# Designing a minibinder against an ArsR family regulator

A protein surface that mixes oily and charged side chains poses a double problem: a binder must cover the hydrophobic groups without stranding charges away from water. This largely helical site, on an ArsR family transcriptional regulator from Burkholderiaceae, offered such a mixture to a 72-residue minibinder. The structures were modelled, and every effect on binding is a prediction drawn from them, not a measurement.

Target sequence: MNPNDRSPDRLDAIFSALADPTRRSILGRLRDGSLTVGELAAPYDVSLNAISKHVKTLEKAGLIRREIRGREHTCQLDAANLEEVQRWLDHYTAFWSERLDALDRHLAARRKQKPPRS

Starting binder: SKDADEILKYIEKDAKEAPGIPKLFVRLLAEVVRKNKNKSAEEIAKELRKFPEKELIEMLDDVKKIVNEANQ

Co-folded model of the target and the binder:
């Protein structure tokens, strides 16, 4: 698996979009089909404008698509991109644990090189 | 503080050498270090492990549910 198929700015956008539990809840609601922005806003006690900002963030990350039919804006999952993001997250989670183990080893090696009295 | 500074430099160097690490994530790790600057290096490393592991696991679990249930 090659996690570098996307630019660093794209990966930042994906992580930023997924870090917010409200945006993950929005994605979950779109599993069963498309919803309008108004329908997405109904269960959250926030303005339509606030939900529209979440939708724009998800769209920029490529996690949803928006379609305009007349005056209606509908949102739907980009299922293929979500499957790719899932595989990338699986890979990155294992990799990250290894990087933290490397930090622990670095700190242990530093301690042996620097006597504690300093 | 000296331990915190050294850990910050290590995180920044490690991020440059391991392509694909999101810049947002590196910034979030740096904030954990700064909030714990008065603690020992070992205590800071423990806090760093709590944050990235928790955040990544929550994201992964939610994404897996979305993908798997959409395929049913």
């Amino acid at each position: 698996m090659n996690p570098n198929d996307r630019s660093p700015d794209r990966l930042d956008a994906i992580f930023s979009a997924l870090a917010d539990p409200t945006r993950r809840s929005i994605l979950g609601r779109l599993r069963d089909g498309s919803l309008t922005v108004g329908e997405l806003a109904a269960p959250y006690d926030v303005s339509l404008n606030a939900i529209s900002k979440h939708v724009k963030t998800l769209e920029k990350a490529g996690l949803i698509r928006r379609e305009i039919r007349g005056r209606e804006h509908t949102c739907q999952l980009d299922a293929a991109n979500l499957e790719e993001v899932q595989r990338w997250l699986d890979h990155y989670t294992a990799f990250w644990s290894e990087r933290l183990d490397a930090l622990d080893r670095h700190l242990a090696a530093r301690r042996k090189q620097k006597p504690p009295r300093s | 503080s000296k331990d915190a500074d050294e850990i910050l430099k290590y995180i920044e160097k490690d991020a440059k050498e391991a392509p694909g690490i999101p810049k947002l994530f590196v910034r979030l790790l740096a904030e954990v270090v700064r909030k714990n600057k008065n603690k020992s290096a070992e205590e800071i490393a423990k806090e760093l492990r709590k944050f990235p592991e928790k955040e990544l696991i929550e994201m992964l679990d939610d994404v897996k549910k979305i993908v798997n249930e959409a395929n049913q």

Each step edited the parent sequence, meaning the best binder up to that point, and was compared with it.

## 1. Positions 6 and 48

Aspartate in place of Glu6 and proline in place of Leu48 decreased predicted affinity. No reliable bound structure emerged, so any explanation is tentative. Aspartate shortened the side chain that had reached the target's Arg110, while proline may have disrupted the binder's third helix.

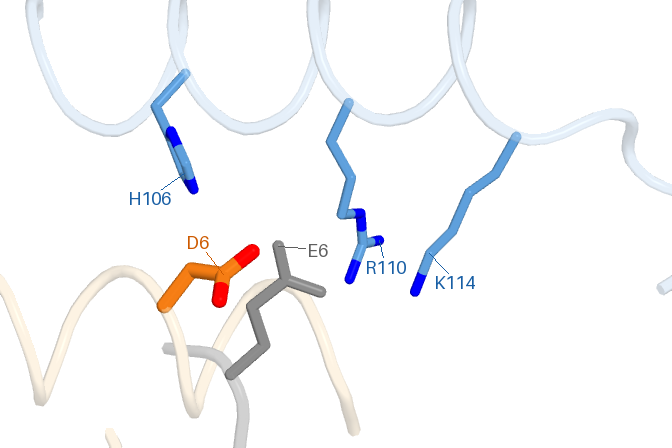
Aspartate in place of Glu6, overlaid on the parent's pose near the target's His106 and Arg110, with the old side chain gray, the new one orange and target residues blue. Throughout, dashed lines are the polar contacts of just the one model drawn; only those that persist from model to model count as bonds in the text.

## 2. Positions 22 and 69

With lysine in place of Pro22 and leucine in place of Glu69, predicted affinity decreased, and the pose was again uncertain. Pro22 had rested against the target's Phe15, Trp88 and Tyr92, probably poor surroundings for a charge. Leucine could not reproduce Glu69's salt bridge to the target's Arg31.

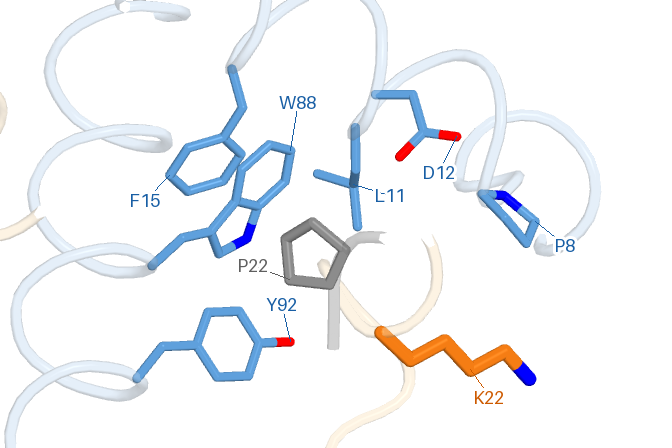
Lysine in place of Pro22, with the target's Phe15, Trp88 and Tyr92.

## 3. Positions 24 and 52

Proline in place of Leu24 and tyrosine in place of Pro52 increased predicted affinity greatly. Pro52 had touched the target's Trp96; tyrosine also lay against Thr93, Ser97 and Leu100, and hydrogen-bonded to the Thr93 backbone. Pro24 gave up a backbone hydrogen bond to the target's Asp12 but nestled against that residue and Phe15. Broader hydrophobic coverage plausibly helped, although neither edit was tested alone. This variant became the parent sequence.

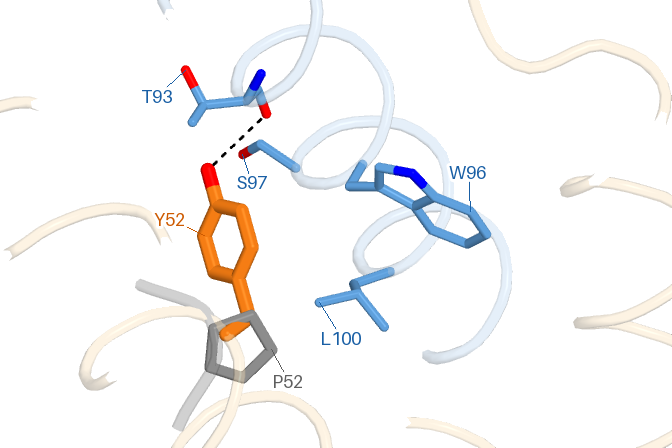
Tyrosine in place of Pro52, with the target's Thr93, Trp96, Ser97 and Leu100.

## 4. Positions 10 and 22

Phenylalanine in place of Tyr10, together with valine in place of Pro22, increased predicted affinity. Phe10 retained the contacts with the target's Leu103 and His106. Val22 kept the target's Phe15, Trp88 and Tyr92 and added Leu11, suggesting a fuller fit, though the credit could not be divided. Both edits were carried forward.

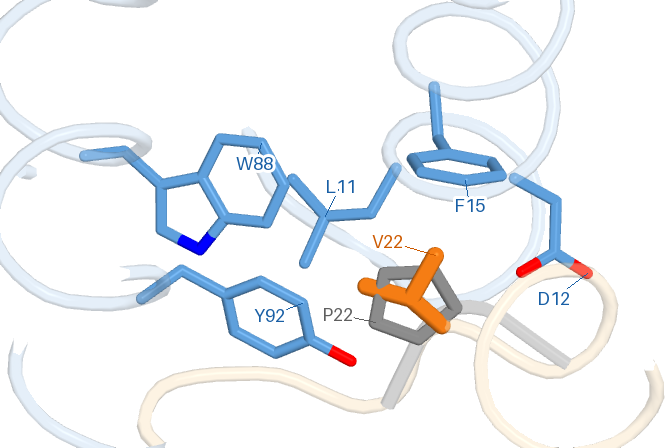
Valine in place of Pro22, with the target's Leu11, Phe15, Trp88 and Tyr92.

## 5. Positions 20 and 24

Valine in place of Gly20 and tyrosine in place of Pro24 caused a large decrease in predicted affinity. Position 20 remained peripheral, and Tyr24 even added contact with the target's Leu11. However, the binder's Asp14 left the target's Phe95, Trp96 and Arg99. Extra bulk in and beside the binder's loop may have displaced its first helix.

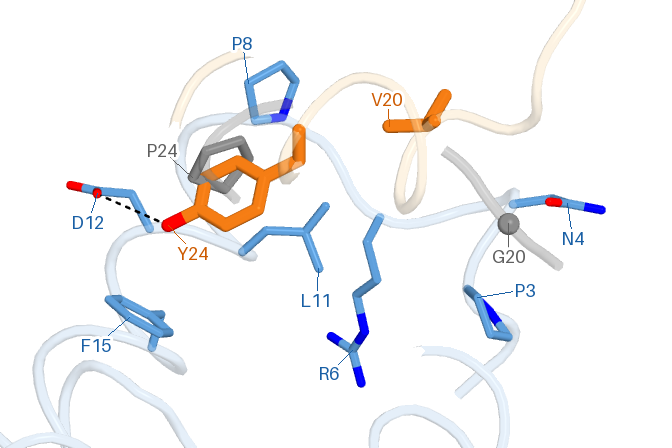
Tyrosine in place of Pro24 and valine in place of Gly20, with the old binder overlaid on the new pose near the target's Leu11, Asp12 and Phe15.

## 6. Positions 22 and 49

Threonine in place of Val22 and glutamine in place of Arg49 decreased predicted affinity. Threonine preserved valine's contacts and hydrogen-bonded to the target's Tyr92, while Gln49 lost arginine's salt bridges to the target's Asp101 and Asp104. Either the missing charge or a hydroxyl in hydrophobic surroundings could have been responsible.

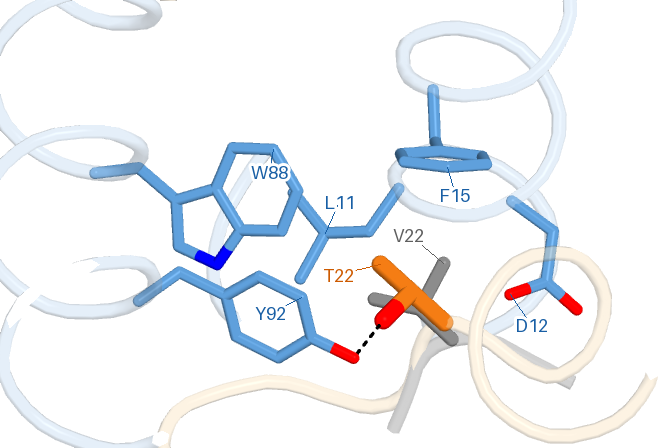
Threonine in place of Val22, with the target's Leu11, Phe15, Trp88 and Tyr92.

## 7. Positions 17 and 62

For leucine in place of Glu17 and threonine in place of Asp62, predicted affinity decreased sharply. Leu17 still touched the target's Phe95. Thr62 stayed against the target's Arg24 but could not form aspartate's salt bridge, a plausible contributor to the decline.

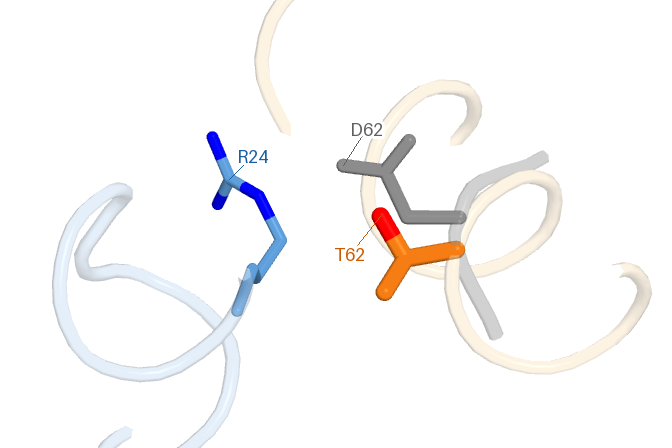
Threonine in place of Asp62, beside the target's Arg24.

## 8. Positions 14 and 56

Glutamate in place of Asp14 and methionine in place of Leu56 left predicted affinity about the same. Glu14 maintained the salt bridge to the target's Arg99. Met56 lost the target's Trp96 but kept Phe15, Tyr92 and Thr93. Conserving charge and hydrophobic character apparently sufficed, and the parent sequence was retained.

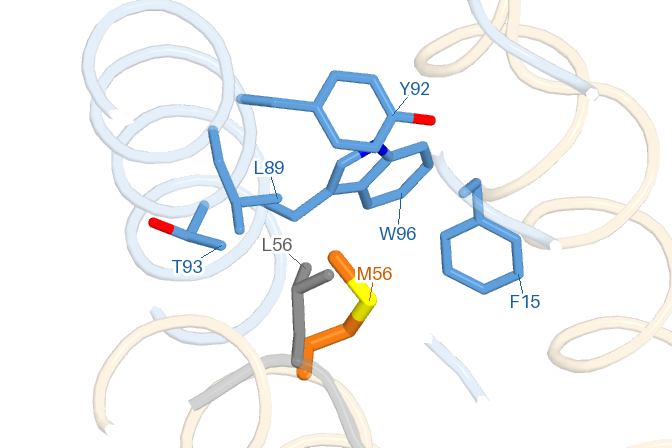
Methionine in place of Leu56, with the target's Phe15, Tyr92, Thr93 and Trp96.

## 9. Positions 22 and 62

Tyrosine in place of Val22 and glutamine in place of Asp62 decreased predicted affinity substantially. Tyr22 abandoned the target's Leu11, Phe15 and Trp88 for Phe95 and Trp96, which the binder's Asp14 no longer touched. The ring was probably too large for valine's niche. Gln62 also forfeited the salt bridge to the target's Arg24.

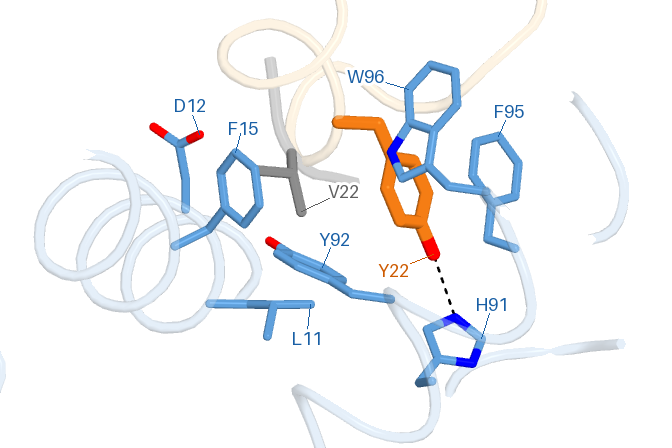
Tyrosine in place of Val22, with the target's Leu11, Phe15, Tyr92, Phe95 and Trp96.

## 10. Positions 20 and 41

Asparagine in place of Gly20 and lysine in place of Ala41 brought a steep decrease in predicted affinity. Lys41 kept alanine's contact with the target's Leu107, but Asn20 made no persistent contact, and the binder's Asp14 again left the target's Phe95 and Trp96. As in step 5, the loop may have depended on glycine's unusual backbone freedom.

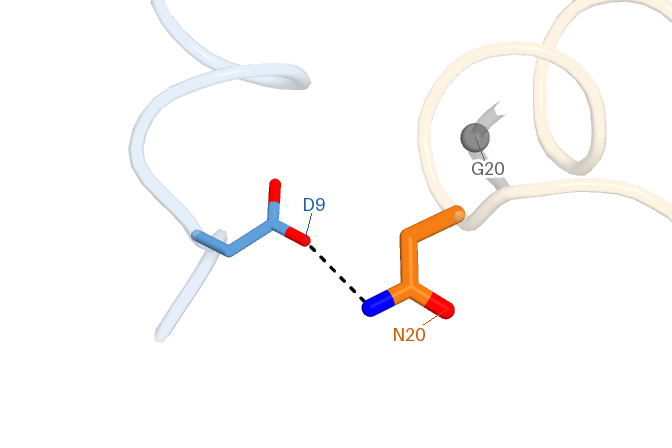
Asparagine in place of Gly20, with the old binder overlaid on the new pose near the target's Asp9.

## 11. Positions 58 and 71

With proline in place of Glu58 and histidine in place of Asn71, predicted affinity decreased markedly. The original residues had only grazed the target's Arg24 and Glu83, respectively, so their contacts explained little. Proline may have distorted the third helix; farther away, the binder's Pro19 lost its backbone hydrogen bond to the target's Trp88.

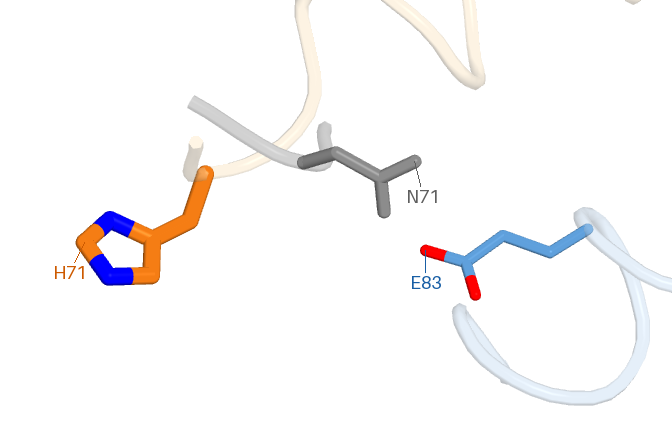
Histidine in place of Asn71, near the target's Glu83.

## 12. Positions 17 and 63

Glutamine in place of Glu17 and lysine in place of Val63 decreased predicted affinity greatly, leaving no trustworthy pose. Val63 had sat against the target's Leu18, Gln86 and Leu89, where burying a charge would probably be costly. The effect of neutralizing Glu17, beside the target's Phe95, could not be separated.

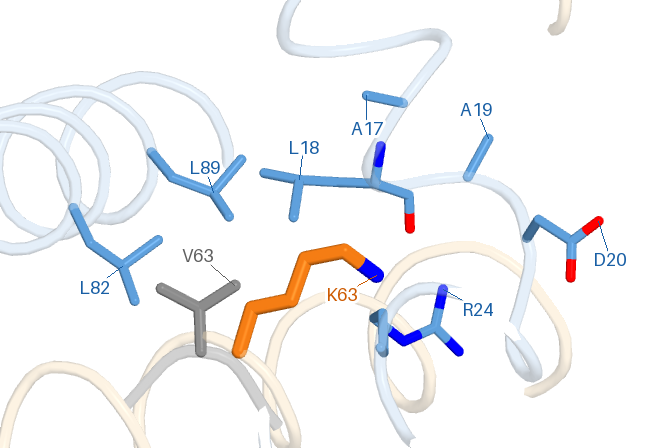
Lysine in place of Val63, overlaid on the parent's pose near the target's Leu18 and Leu89.

## 13. Positions 23 and 52

Aspartate in place of Lys23 and phenylalanine in place of Tyr52 barely changed predicted affinity, so neither was kept. Phe52 preserved the ring's contacts without the hydrogen bond to the target's Thr93, suggesting that the hydroxyl was dispensable. Asp23 brought a like charge near the target's Asp12, yet their backbone hydrogen bond survived.

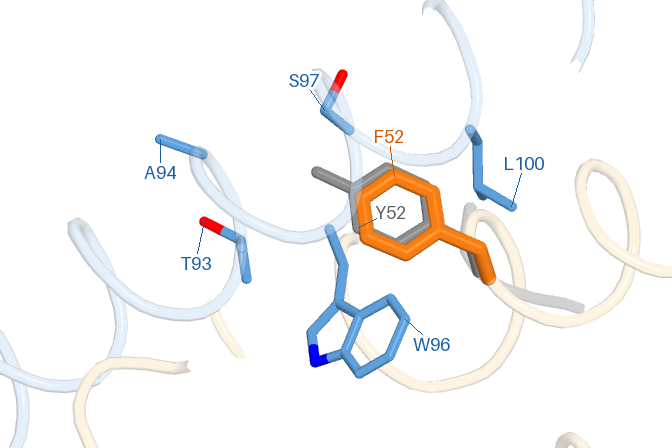
Phenylalanine in place of Tyr52, with the target's Thr93, Trp96, Ser97 and Leu100.

## 14. Positions 19 and 48

Tyrosine in place of Pro19 and phenylalanine in place of Leu48 produced a large decrease in predicted affinity. Phe48 still met the target's Leu100. Tyr19 kept only the target's His91, losing Tyr92, Phe95 and the backbone hydrogen bond to Trp88. Proline's compact ring may have held the loop in a complementary shape.

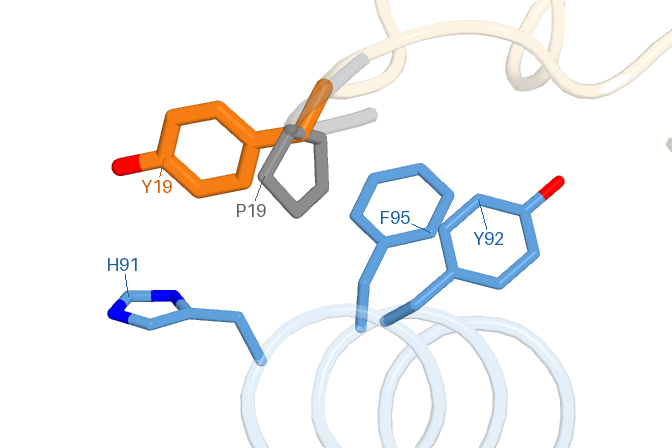
Tyrosine in place of Pro19, with the target's His91, Tyr92 and Phe95.

## 15. Positions 59 and 64

Asparagine in place of Met59 and tryptophan in place of Lys64 decreased predicted affinity steeply. Met59 had covered the target's Phe15, Leu18, Ala19 and Leu89; asparagine offered only a backbone hydrogen bond with Arg24. Trp64 reached the target's Leu89 but sacrificed the salt bridge to Asp90. Each edit seemed mismatched to its surroundings.

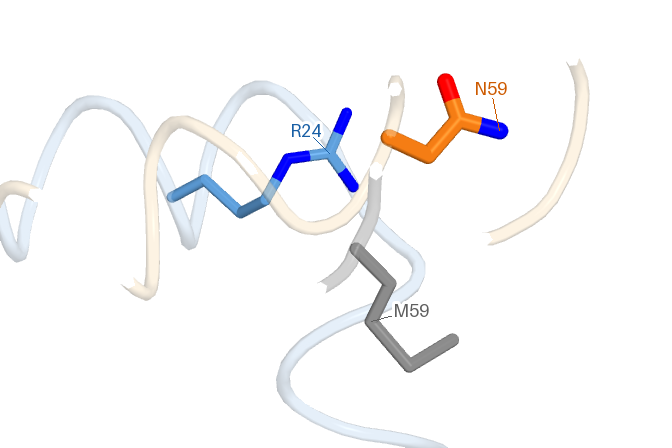
Asparagine in place of Met59, with the old binder overlaid on the new pose near the target's Arg24.

## 16. Positions 23 and 45

With histidine in place of Lys23 and histidine in place of Ala45, predicted affinity was essentially unchanged. His23 added hydrogen bonding to the target's Asp12, and His45 to the backbone of its Leu100, but the binder's Arg49 lost its salt bridge to the target's Asp104. Gains and losses may have cancelled, and the parent sequence stood.

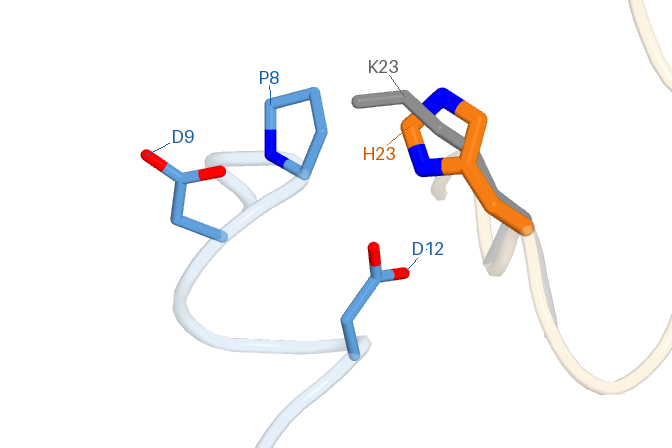
Histidine in place of Lys23, with the target's Pro8, Asp9 and Asp12.

## 17. Positions 6 and 14

Asparagine in place of Glu6 and isoleucine in place of Asp14 decreased predicted affinity. Asn6 lost glutamate's links to the target's His106 and Arg110. Ile14 stayed against the target's Phe95, Trp96 and Arg99 but formed no salt bridge. The binder's Glu17 paired with Arg99 instead, apparently without compensating fully.

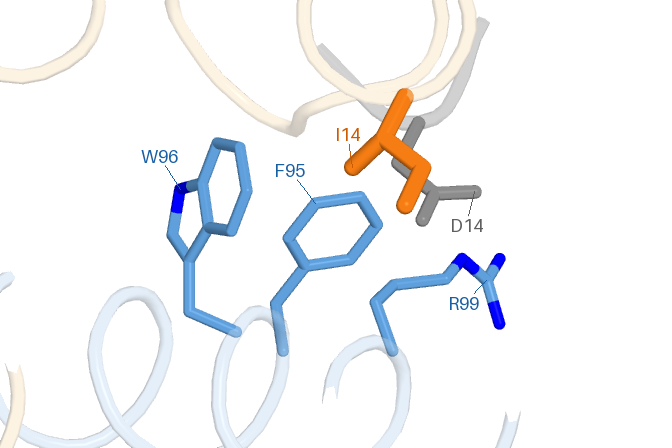
Isoleucine in place of Asp14, with the target's Phe95, Trp96 and Arg99.

## What this target wants from a binder

The best design came from step 4 and carried Phe10, Val22, Pro24 and Tyr52. Its interface was modelled with confidence, and its predicted affinity was far above that of the starting binder.

Best sequence: SKDADEILKFIEKDAKEAPGIVKPFVRLLAEVVRKNKNKSAEEIAKELRKFYEKELIEMLDDVKKIVNEANQ

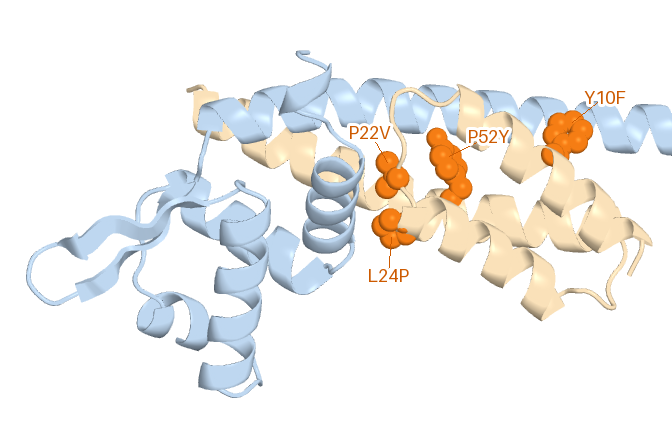
The whole final complex, with the target pale blue, the binder pale orange and side chains that differ from the start as orange spheres.

Because edits came in pairs, preferences at single positions remain inferences. The predictions favored a hydrophobic center: an aromatic ring at binder position 52 against the target's Trp96 and Leu100, a compact nonpolar residue at 22 among its Leu11, Phe15, Trp88 and Tyr92, and nonpolar side chains at 56, 59 and 63. The binder's Pro19, Gly20 and Pro24 appeared to suit the loop and the start of the second helix, while position 23 tolerated varied side chains.

Around that center, the predictions favored complementary charges: acids at binder positions 6, 14, 62 and possibly 69, facing the target's Arg110, Arg99, Arg24 and Arg31, and bases at 49 and 64, facing its Asp101, Asp104 and Asp90. They disfavored bulky replacements in the loop, new prolines within the third helix, charged or polar groups in the hydrophobic center, and the removal of these charge pairs.